# Side-chain changes in a minibinder against the ribosomal silencing factor RsfS

RsfS is a bacterial protein that keeps the two ribosomal subunits from joining. The target was a Clostridiaceae RsfS, possibly a single domain of it, and the binder was a helical miniprotein of 72 residues.

Target sequence: MINNTMETVKIIIKAIDEKKGLDIRILDINNVSNIADFFIIAHGKSTRQVKAIADEIEKSLKEKAVLLGHKEGYRDGKWILLDYIDVVVHVFTEDERAFYGVERVWKDAKDICLDNF

Starting binder: PPDLEEALELFRKIRRKYRAGEDYREDFRRLIELVAEHPEFRPQFMLLLATLSLEDAKEFMEELDERERRRR

The two are predicted to dock like this:
């Protein structure tokens, strides 16, 4: 079992990269609550790739005895949420990420999240 | 900033009520209203709400988009 939230983040990033996940963003939200320490956001080009990214994250963290608390959206594969308690991973398809305007509004909201750290 | 702190407190109240099986719809509406005034808050609160319910996060964004369309 790993004892460090940052090690969990590093494993997740490596898993996303392994499956060619794109535009990885990490939000440090530690200062804002006891909700989570980090959000990790990435996308894939297809629902198949998004599911593959999620599967690799689960596999990699299971090997380190890091328990998944909650998973949503896997069936559709357009927006998969993996809740690892202190770290929450959001994997979108490229189209779903664009539909919610995450890239555009994210740029506008970046200072709020980053400045809190 | 005070408005961000207010939005976070609303989210914490929603989370507490959601986990207790209580009615959080009034607080949810208030959060939408506050974030409508602060577009820079949208992605953070969309992602936070998704930790409780992906459907609520989608509804949140749809309501915000609807309000934006009405303003033109």
């Amino acid at each position: 079992m790993i004892n460090n939230t940052m090690e969990t983040v590093k494993i997740i990033i490596k898993a996303i990269d392994e499956k060619k996940g794109l535009d990885i963003r990490i939000l440090d939200i530690n200062n804002v609550s006891n909700i989570a320490d980090f959000f990790i956001i990435a996308h894939g080009k297809s629902t198949r790739q998004v599911k593959a990214i999620a599967d690799e994250i689960e596999k990699s963290l299971k090997e380190k005895a890091v328990l998944l608390g909650h998973k949503e959206g896997y069936r559709d594969g357009k927006w998969i949420l993996l809740d690892y308690i202190d770290v929450v991973v959001h994997v979108f398809t490229e189209d779903e990420r664009a539909f919610y305007g995450v890239e555009r509004v994210w740029k506008d909201a970046k200072d709020i999240c980053l400045d809190n750290f | 900033p005070p408005d961000l702190e207010e939005a976070l407190e609303l989210f914490r109240k929603i989370r507490r009520k959601y986990r207790a099986g209580e009615d959080y719809r009034e607080d949810f509406r208030r959060l939408i209203e506050l974030v409508a005034e602060h577009p820079e808050f949208r992605p953070q609160f969309m992602l936070l709400l998704a930790t409780l319910s992906l459907e609520d996060a989608k509804e949140f964004m749809e309501e915000l988009d609807e309000r934006e369309r009405r303003r033109r």

The site comprised a strand surface (F39, I41, E72, W79, V88, H90, F92), a loop carrying V32 and I35, and a helical stretch including Y100 and V105. The binder's first helix lay against the loop, while its third and fourth covered the strands and helical stretch. All structures and outcomes here came from a prediction model, and real binding may differ. Each variant was made from, and compared with, the best design so far, called the incumbent.

## 1. A50→Y and T51→M

With A50→Y and T51→M, the modelled interaction got weaker. In the binder's third helix, A50 had rested on target W79, and T51 on target F39 and V88. The variant could not be placed with confidence, perhaps because two larger side chains crowded the strand surface. The starting design remained the incumbent.

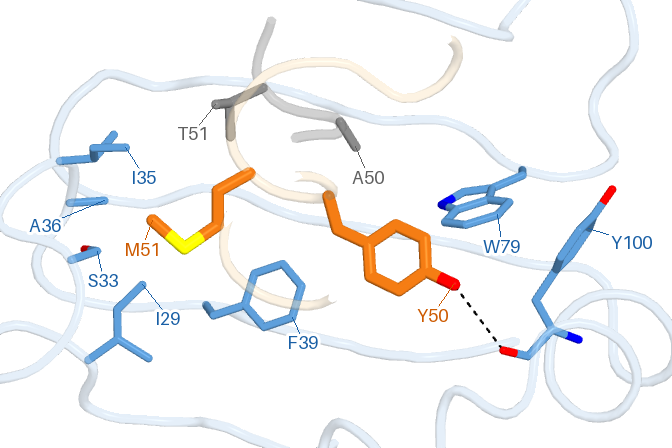
Binder changes A50→Y and T51→M near target I35, F39 and W79, with old side chains gray, new ones orange and target residues blue. These views use one predicted model apiece and draw its polar contacts as dashes; some don't hold up in repeat predictions, and the text doesn't count them.

## 2. L4→F, R12→L and M46→F

The combination of L4→F, R12→L and M46→F scored below the incumbent. Binder L4 had made no consistent contact, R12 had hydrogen-bonded to the backbone of target V32, and M46 had lain against target W79 and Y100. Leucine cannot form that side-chain bond, and phenylalanine is less adaptable than methionine, but no reliable pose emerged to test either explanation.

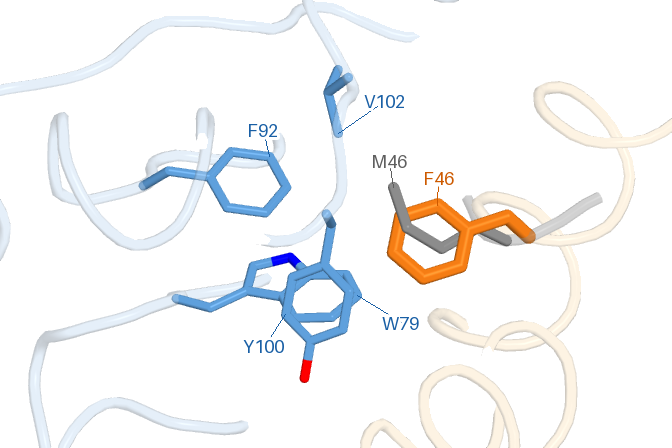
Binder M46→F beside target W79, F92, Y100 and V102.

## 3. F11→M and E40→T

F11→M with E40→T was predicted to diminish binding. In the first helix, F11 had covered target I35, whereas E40 in the third only grazed target D108. Losing the aromatic ring may have loosened a hydrophobic contact, although the variant's placement was too uncertain to show this.

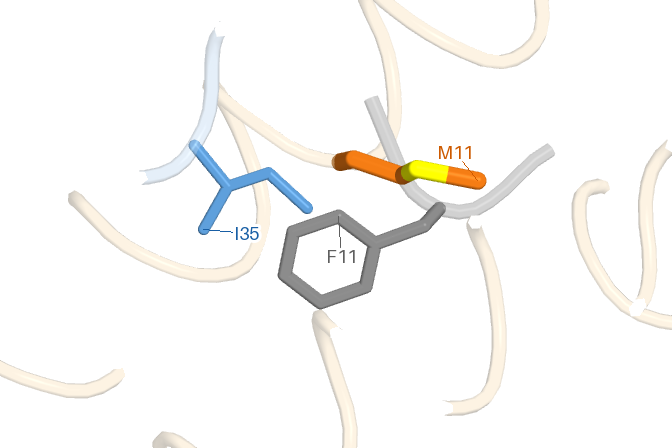
Binder F11→M beside target I35.

## 4. F41→Y and T51→V

F41→Y and T51→V were predicted to boost binding greatly. Binder position 41 made no stable target contact with either ring. V51 kept threonine's contacts with target F39 and V88 and added target I35. Valine resembles threonine in shape but has a methyl in place of the hydroxyl, which plausibly suited these nonpolar neighbours, though it was not tested alone. Both changes were carried forward in the new incumbent.

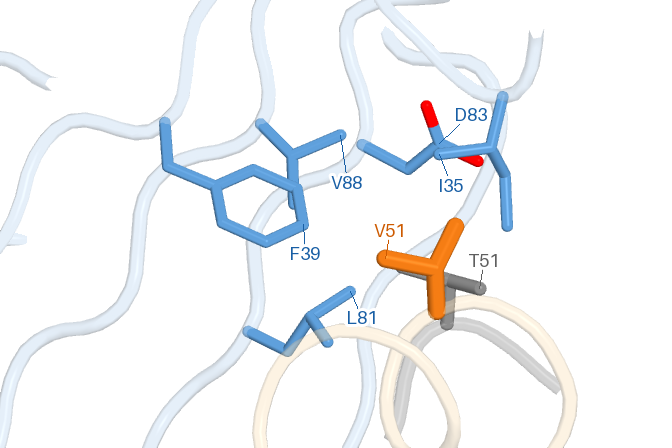
Binder T51→V among target I35, F39, L81, D83 and V88.

## 5. Q44→L and L54→I

The calculation disfavored Q44→L with L54→I. Binder Q44 had brushed target V32 and V105, and leucine brushed V105 and I112 instead. In the fourth helix, I54 preserved the backbone hydrogen bond to target E72 and the packing against E72 and W79. These similar contacts did not explain the decline.

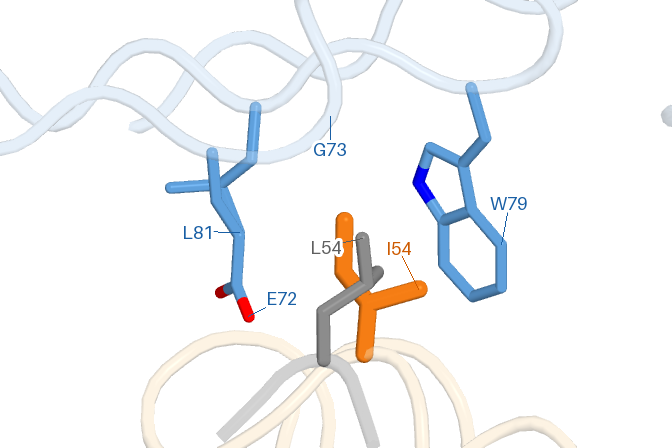
Binder L54→I near target E72, G73, W79 and L81.

## 6. L8→F and L54→A

L8→F and L54→A made the modelled interaction much weaker. Binder F8 still met target V32, as leucine had. A54, however, lost the hydrogen bond and the packing against target E72 and W79, retaining only a faint contact with E72. Binder K58 also left W79. Alanine was probably too small to hold the fourth helix against this surface.

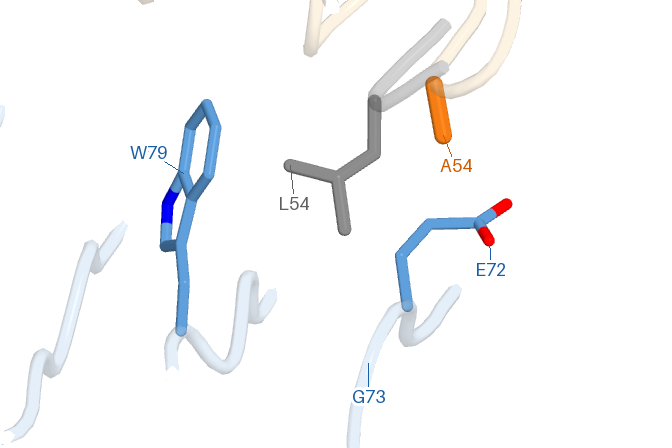
Binder L54→A near target E72, G73 and W79.

## 7. L4→M and V51→D

The variant bearing L4→M and V51→D scored far below the incumbent. Binder position 4 lacked a lasting contact before and after. D51 kept target V88 but lost I35 and F39, its carboxylate came close to that of target D83, and the binder shifted. Charge repulsion and the loss of hydrophobic packing were the likely costs.

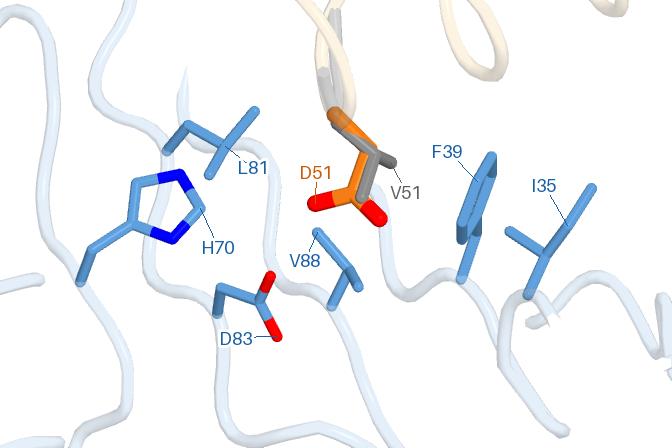
Binder V51→D among target I35, F39, D83 and V88.

## 8. L4→N and L52→K

L4→N with L52→K was predicted to weaken binding sharply. Binder L4 had not engaged the target consistently, but L52, in the third helix, lay against target I35. A charged lysine may have been a poor partner for that isoleucine, although the model found no dependable arrangement for the complex.

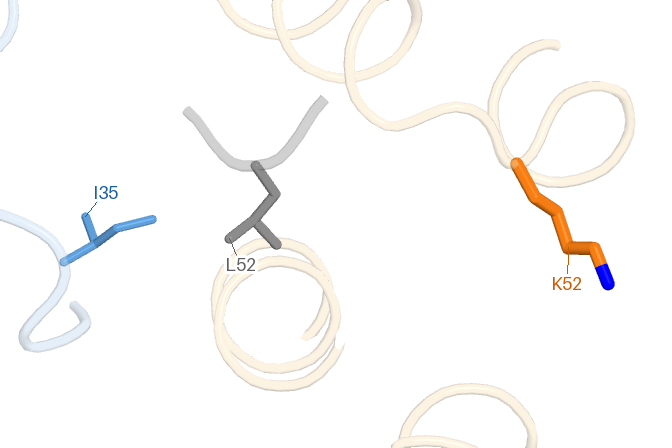
Binder L52→K beside target I35, with the variant laid onto the earlier design's pose.

## 9. R15→T, S53→A and K58→E

R15→T, S53→A and K58→E were strongly disfavored by the calculation. Binder R15 had bonded to the backbone of target S33 and leaned on I35. Binder S53, in a loop, skimmed target E72, and K58 lay against target W79. Threonine lacks arginine's reach, and glutamate may have been unwelcome near E72, but the variant's uncertain placement left the cause open.

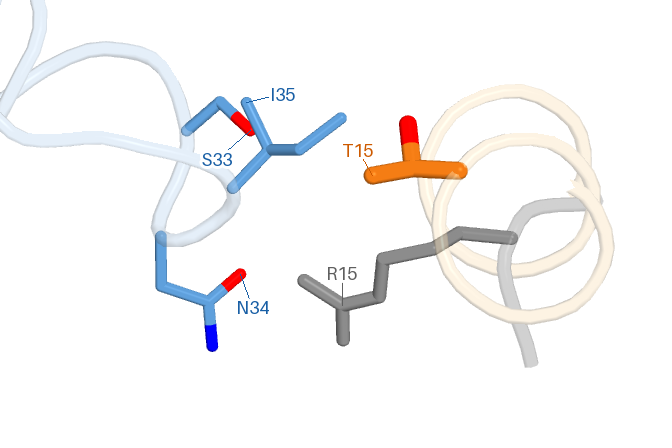
Binder R15→T beside target S33, N34 and I35.

## 10. L47→N and M61→I

After L47→N and M61→I, the modelled interaction became far weaker. Binder L47 had sat centrally among target F39, I41, H90 and F92, while M61 reached target Y100. No trustworthy pose remained. Burying a polar amide in a largely hydrophobic patch was a plausible cause, though the shorter, branched I61 may have contributed.

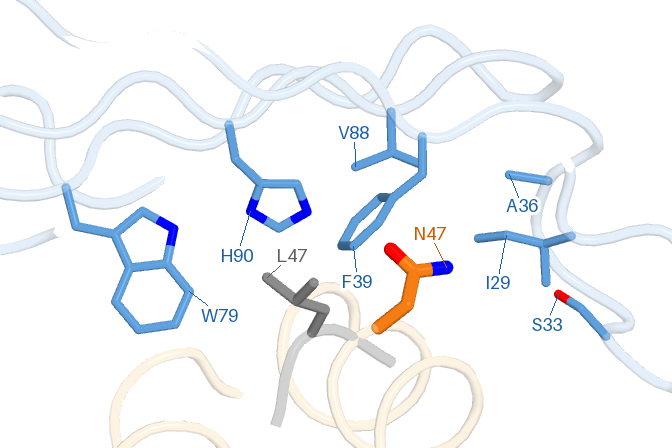
Binder L47→N with target F39, W79, V88 and H90.

## 11. P43→A and Q44→M

P43→A and Q44→M were predicted to strengthen binding. Binder P43 had pressed on target V105, whereas alanine lightly touched Y100, G101, V102 and V105. M44 exchanged glutamine's glancing contacts for packing against target I112. Methionine's flexible, nonpolar chain may have settled where the leucine of variant 5 only brushed, and alanine may have suited the helix. The pair was kept, and this variant became the incumbent.

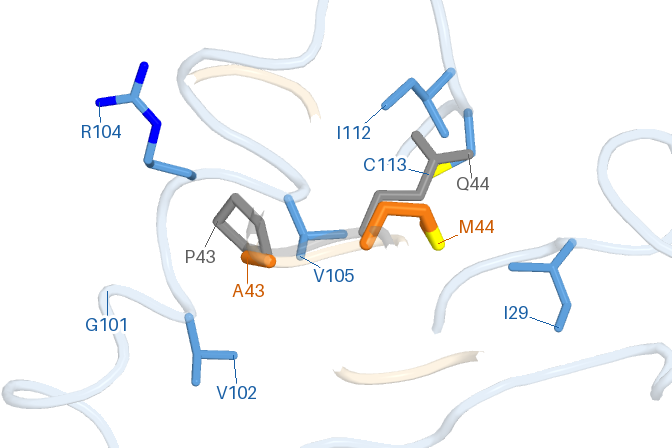
Binder P43→A and Q44→M near target V102, V105 and I112.

## 12. M44→I and L47→T

M44→I with L47→T was predicted to diminish binding severely. Binder M44 had contacted target I112, and L47 had contacted target F39, H90 and F92. Both replacements are shorter and branch close to the backbone, so they may have fallen short of these partners. The model could not settle on a convincing complex.

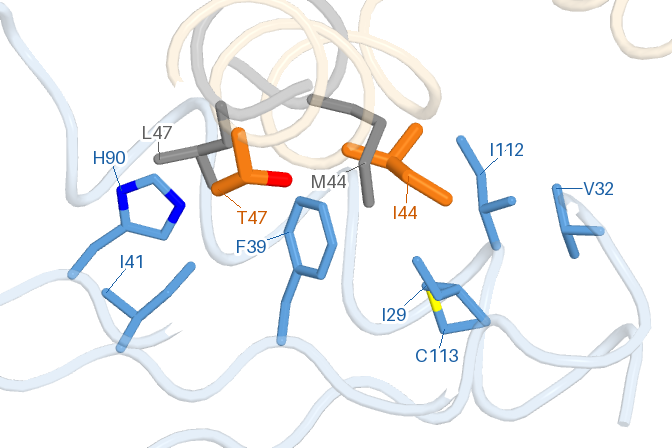
Binder M44→I and L47→T near target F39, I41, H90 and I112.

## 13. S53→Y and L54→K

S53→Y and L54→K scored well below the incumbent. Binder Y53, like serine, only grazed target E72. K54 lost leucine's backbone bond and its packing against target E72 and W79, and formed no stable salt bridge with E72. The binder moved, separating its R15 from target N34 and its K58 from W79. As in variant 6, removing a sizeable hydrophobic side chain at 54 seemed to unseat the fourth helix.

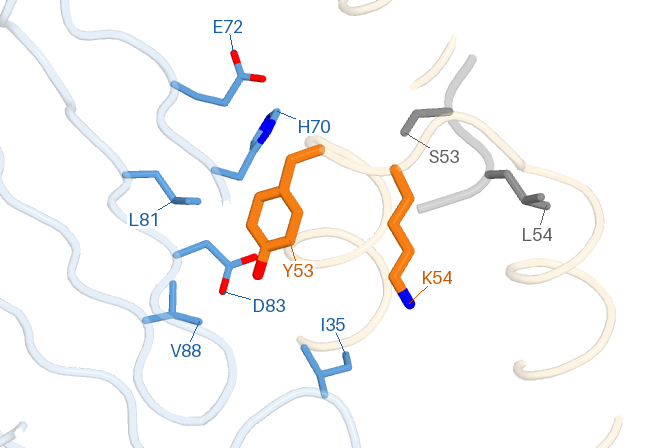
Binder S53→Y and L54→K near target H70, E72 and D83, with the old binder laid onto the new pose.

## 14. F11→Q, E40→R and A57→F

The calculation heavily disfavored F11→Q, E40→R and A57→F. Binder F11 had covered target I35, E40 now rested on target D108, and A57 just reached target W79. Arginine might have complemented D108, but no credible pose was obtained. A polar residue over I35 or a bulky ring beside W79 could have been responsible.

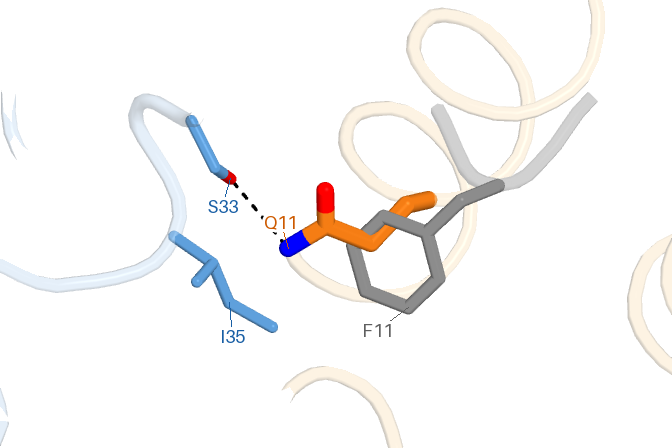
Binder F11→Q beside target S33 and I35.

## 15. M46→K and A57→L

M46→K with A57→L was predicted to weaken binding substantially. Binder M46 had bridged target W79 and Y100, with A57 at the edge of W79. The variant's position was unresolved. Lysine may have buried a charge among the aromatic rings, or leucine may have needed more room than was available.

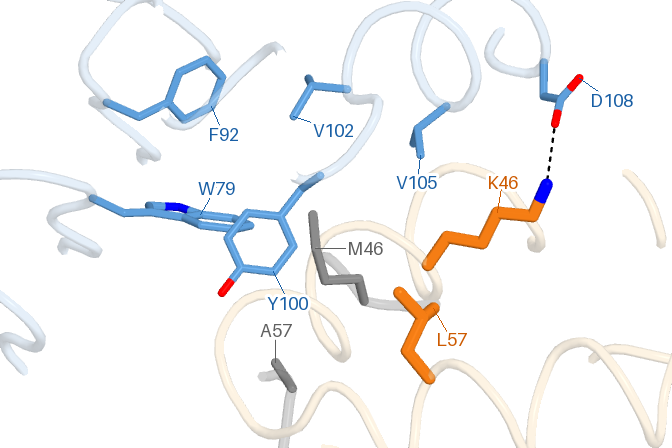
Binder M46→K and A57→L near target W79, F92 and Y100.

## 16. L4→M and A57→S

L4→M and A57→S scored below the incumbent. Binder L4 by now lay against target D111 and I112, contacts that methionine failed to keep, and binder M44 also lost I112. S57 touched target W79 as lightly as alanine had. The decline therefore appeared to arise around I112.

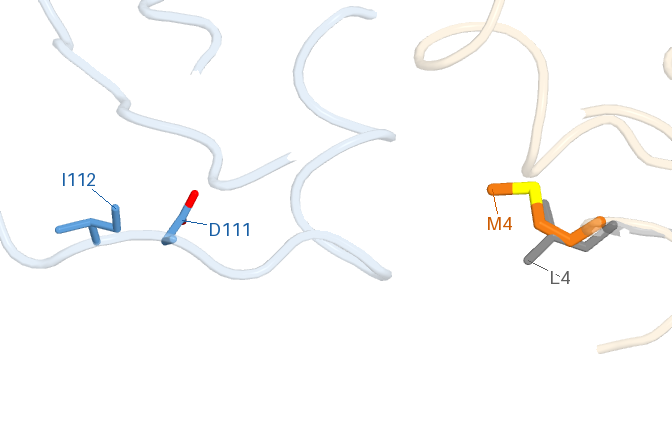
Binder L4→M beside target D111 and I112.

## 17. R12→E, D27→E and D56→I

R12→E, D27→E and D56→I were favored by the calculation. Binder R12 had been only skimming target V32, whereas E12 hydrogen-bonded to target S33. Binder positions 27 and 56 had no persistent target contact before or after. Binder R15 traded packing against target N34 for a hydrogen bond, and E40 gained target A109 while approaching the like-charged D111. Better polar pairing along the loop may explain the gain, though no change was isolated. All three were retained.

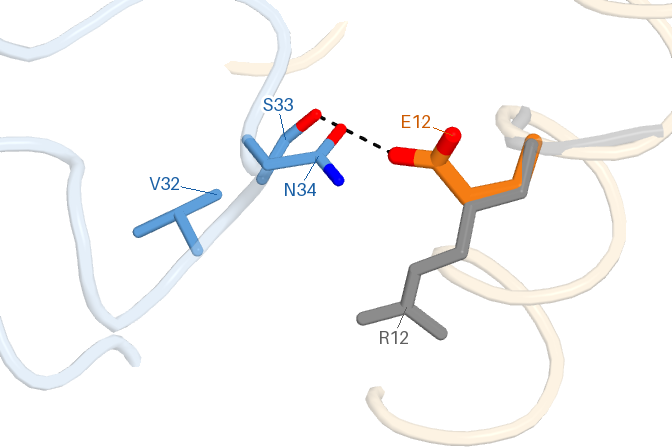
Binder R12→E beside target V32, S33 and N34.

## The final design and the target's preferences

Variant 17 was the best overall, scoring far above the start with a confidently predicted interface. It carried R12→E, D27→E, F41→Y, P43→A, Q44→M, T51→V and D56→I.

Final binder: PPDLEEALELFEKIRRKYRAGEDYREEFRRLIELVAEHPEYRAMFMLLLAVLSLEIAKEFMEELDERERRRR

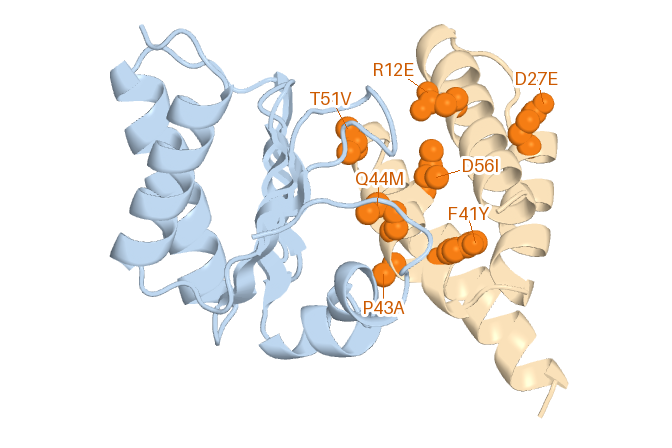
The final complex, with the target pale blue, the binder pale orange and side chains differing from the start as orange spheres.

Because changes always came in groups, individual preferences remained inferences. The predictions favored a hydrophobic core: binder L47 against target F39 and H90, V51 against I35, F39 and V88, and M46 between W79 and Y100. They also favored leucine at binder 54 beside target E72 and W79, alanines at binder 50 and 57, and F11 over target I35.

At the margins, the favored design placed binder L4, Y41 and M44 against target I112, with Y41 now hydrogen-bonding to target D111. Binder E12 and R15 supplied polar partners for target S33 and N34.

The predictions argued against polar or charged residues at binder 11, 46, 47, 52 and 54, against extra bulk at 50 and 57, and against an acid at 51, next to target D83. Overall, they favored closely fitted nonpolar side chains over the target's strands, with hydrogen bonds along the bordering loops.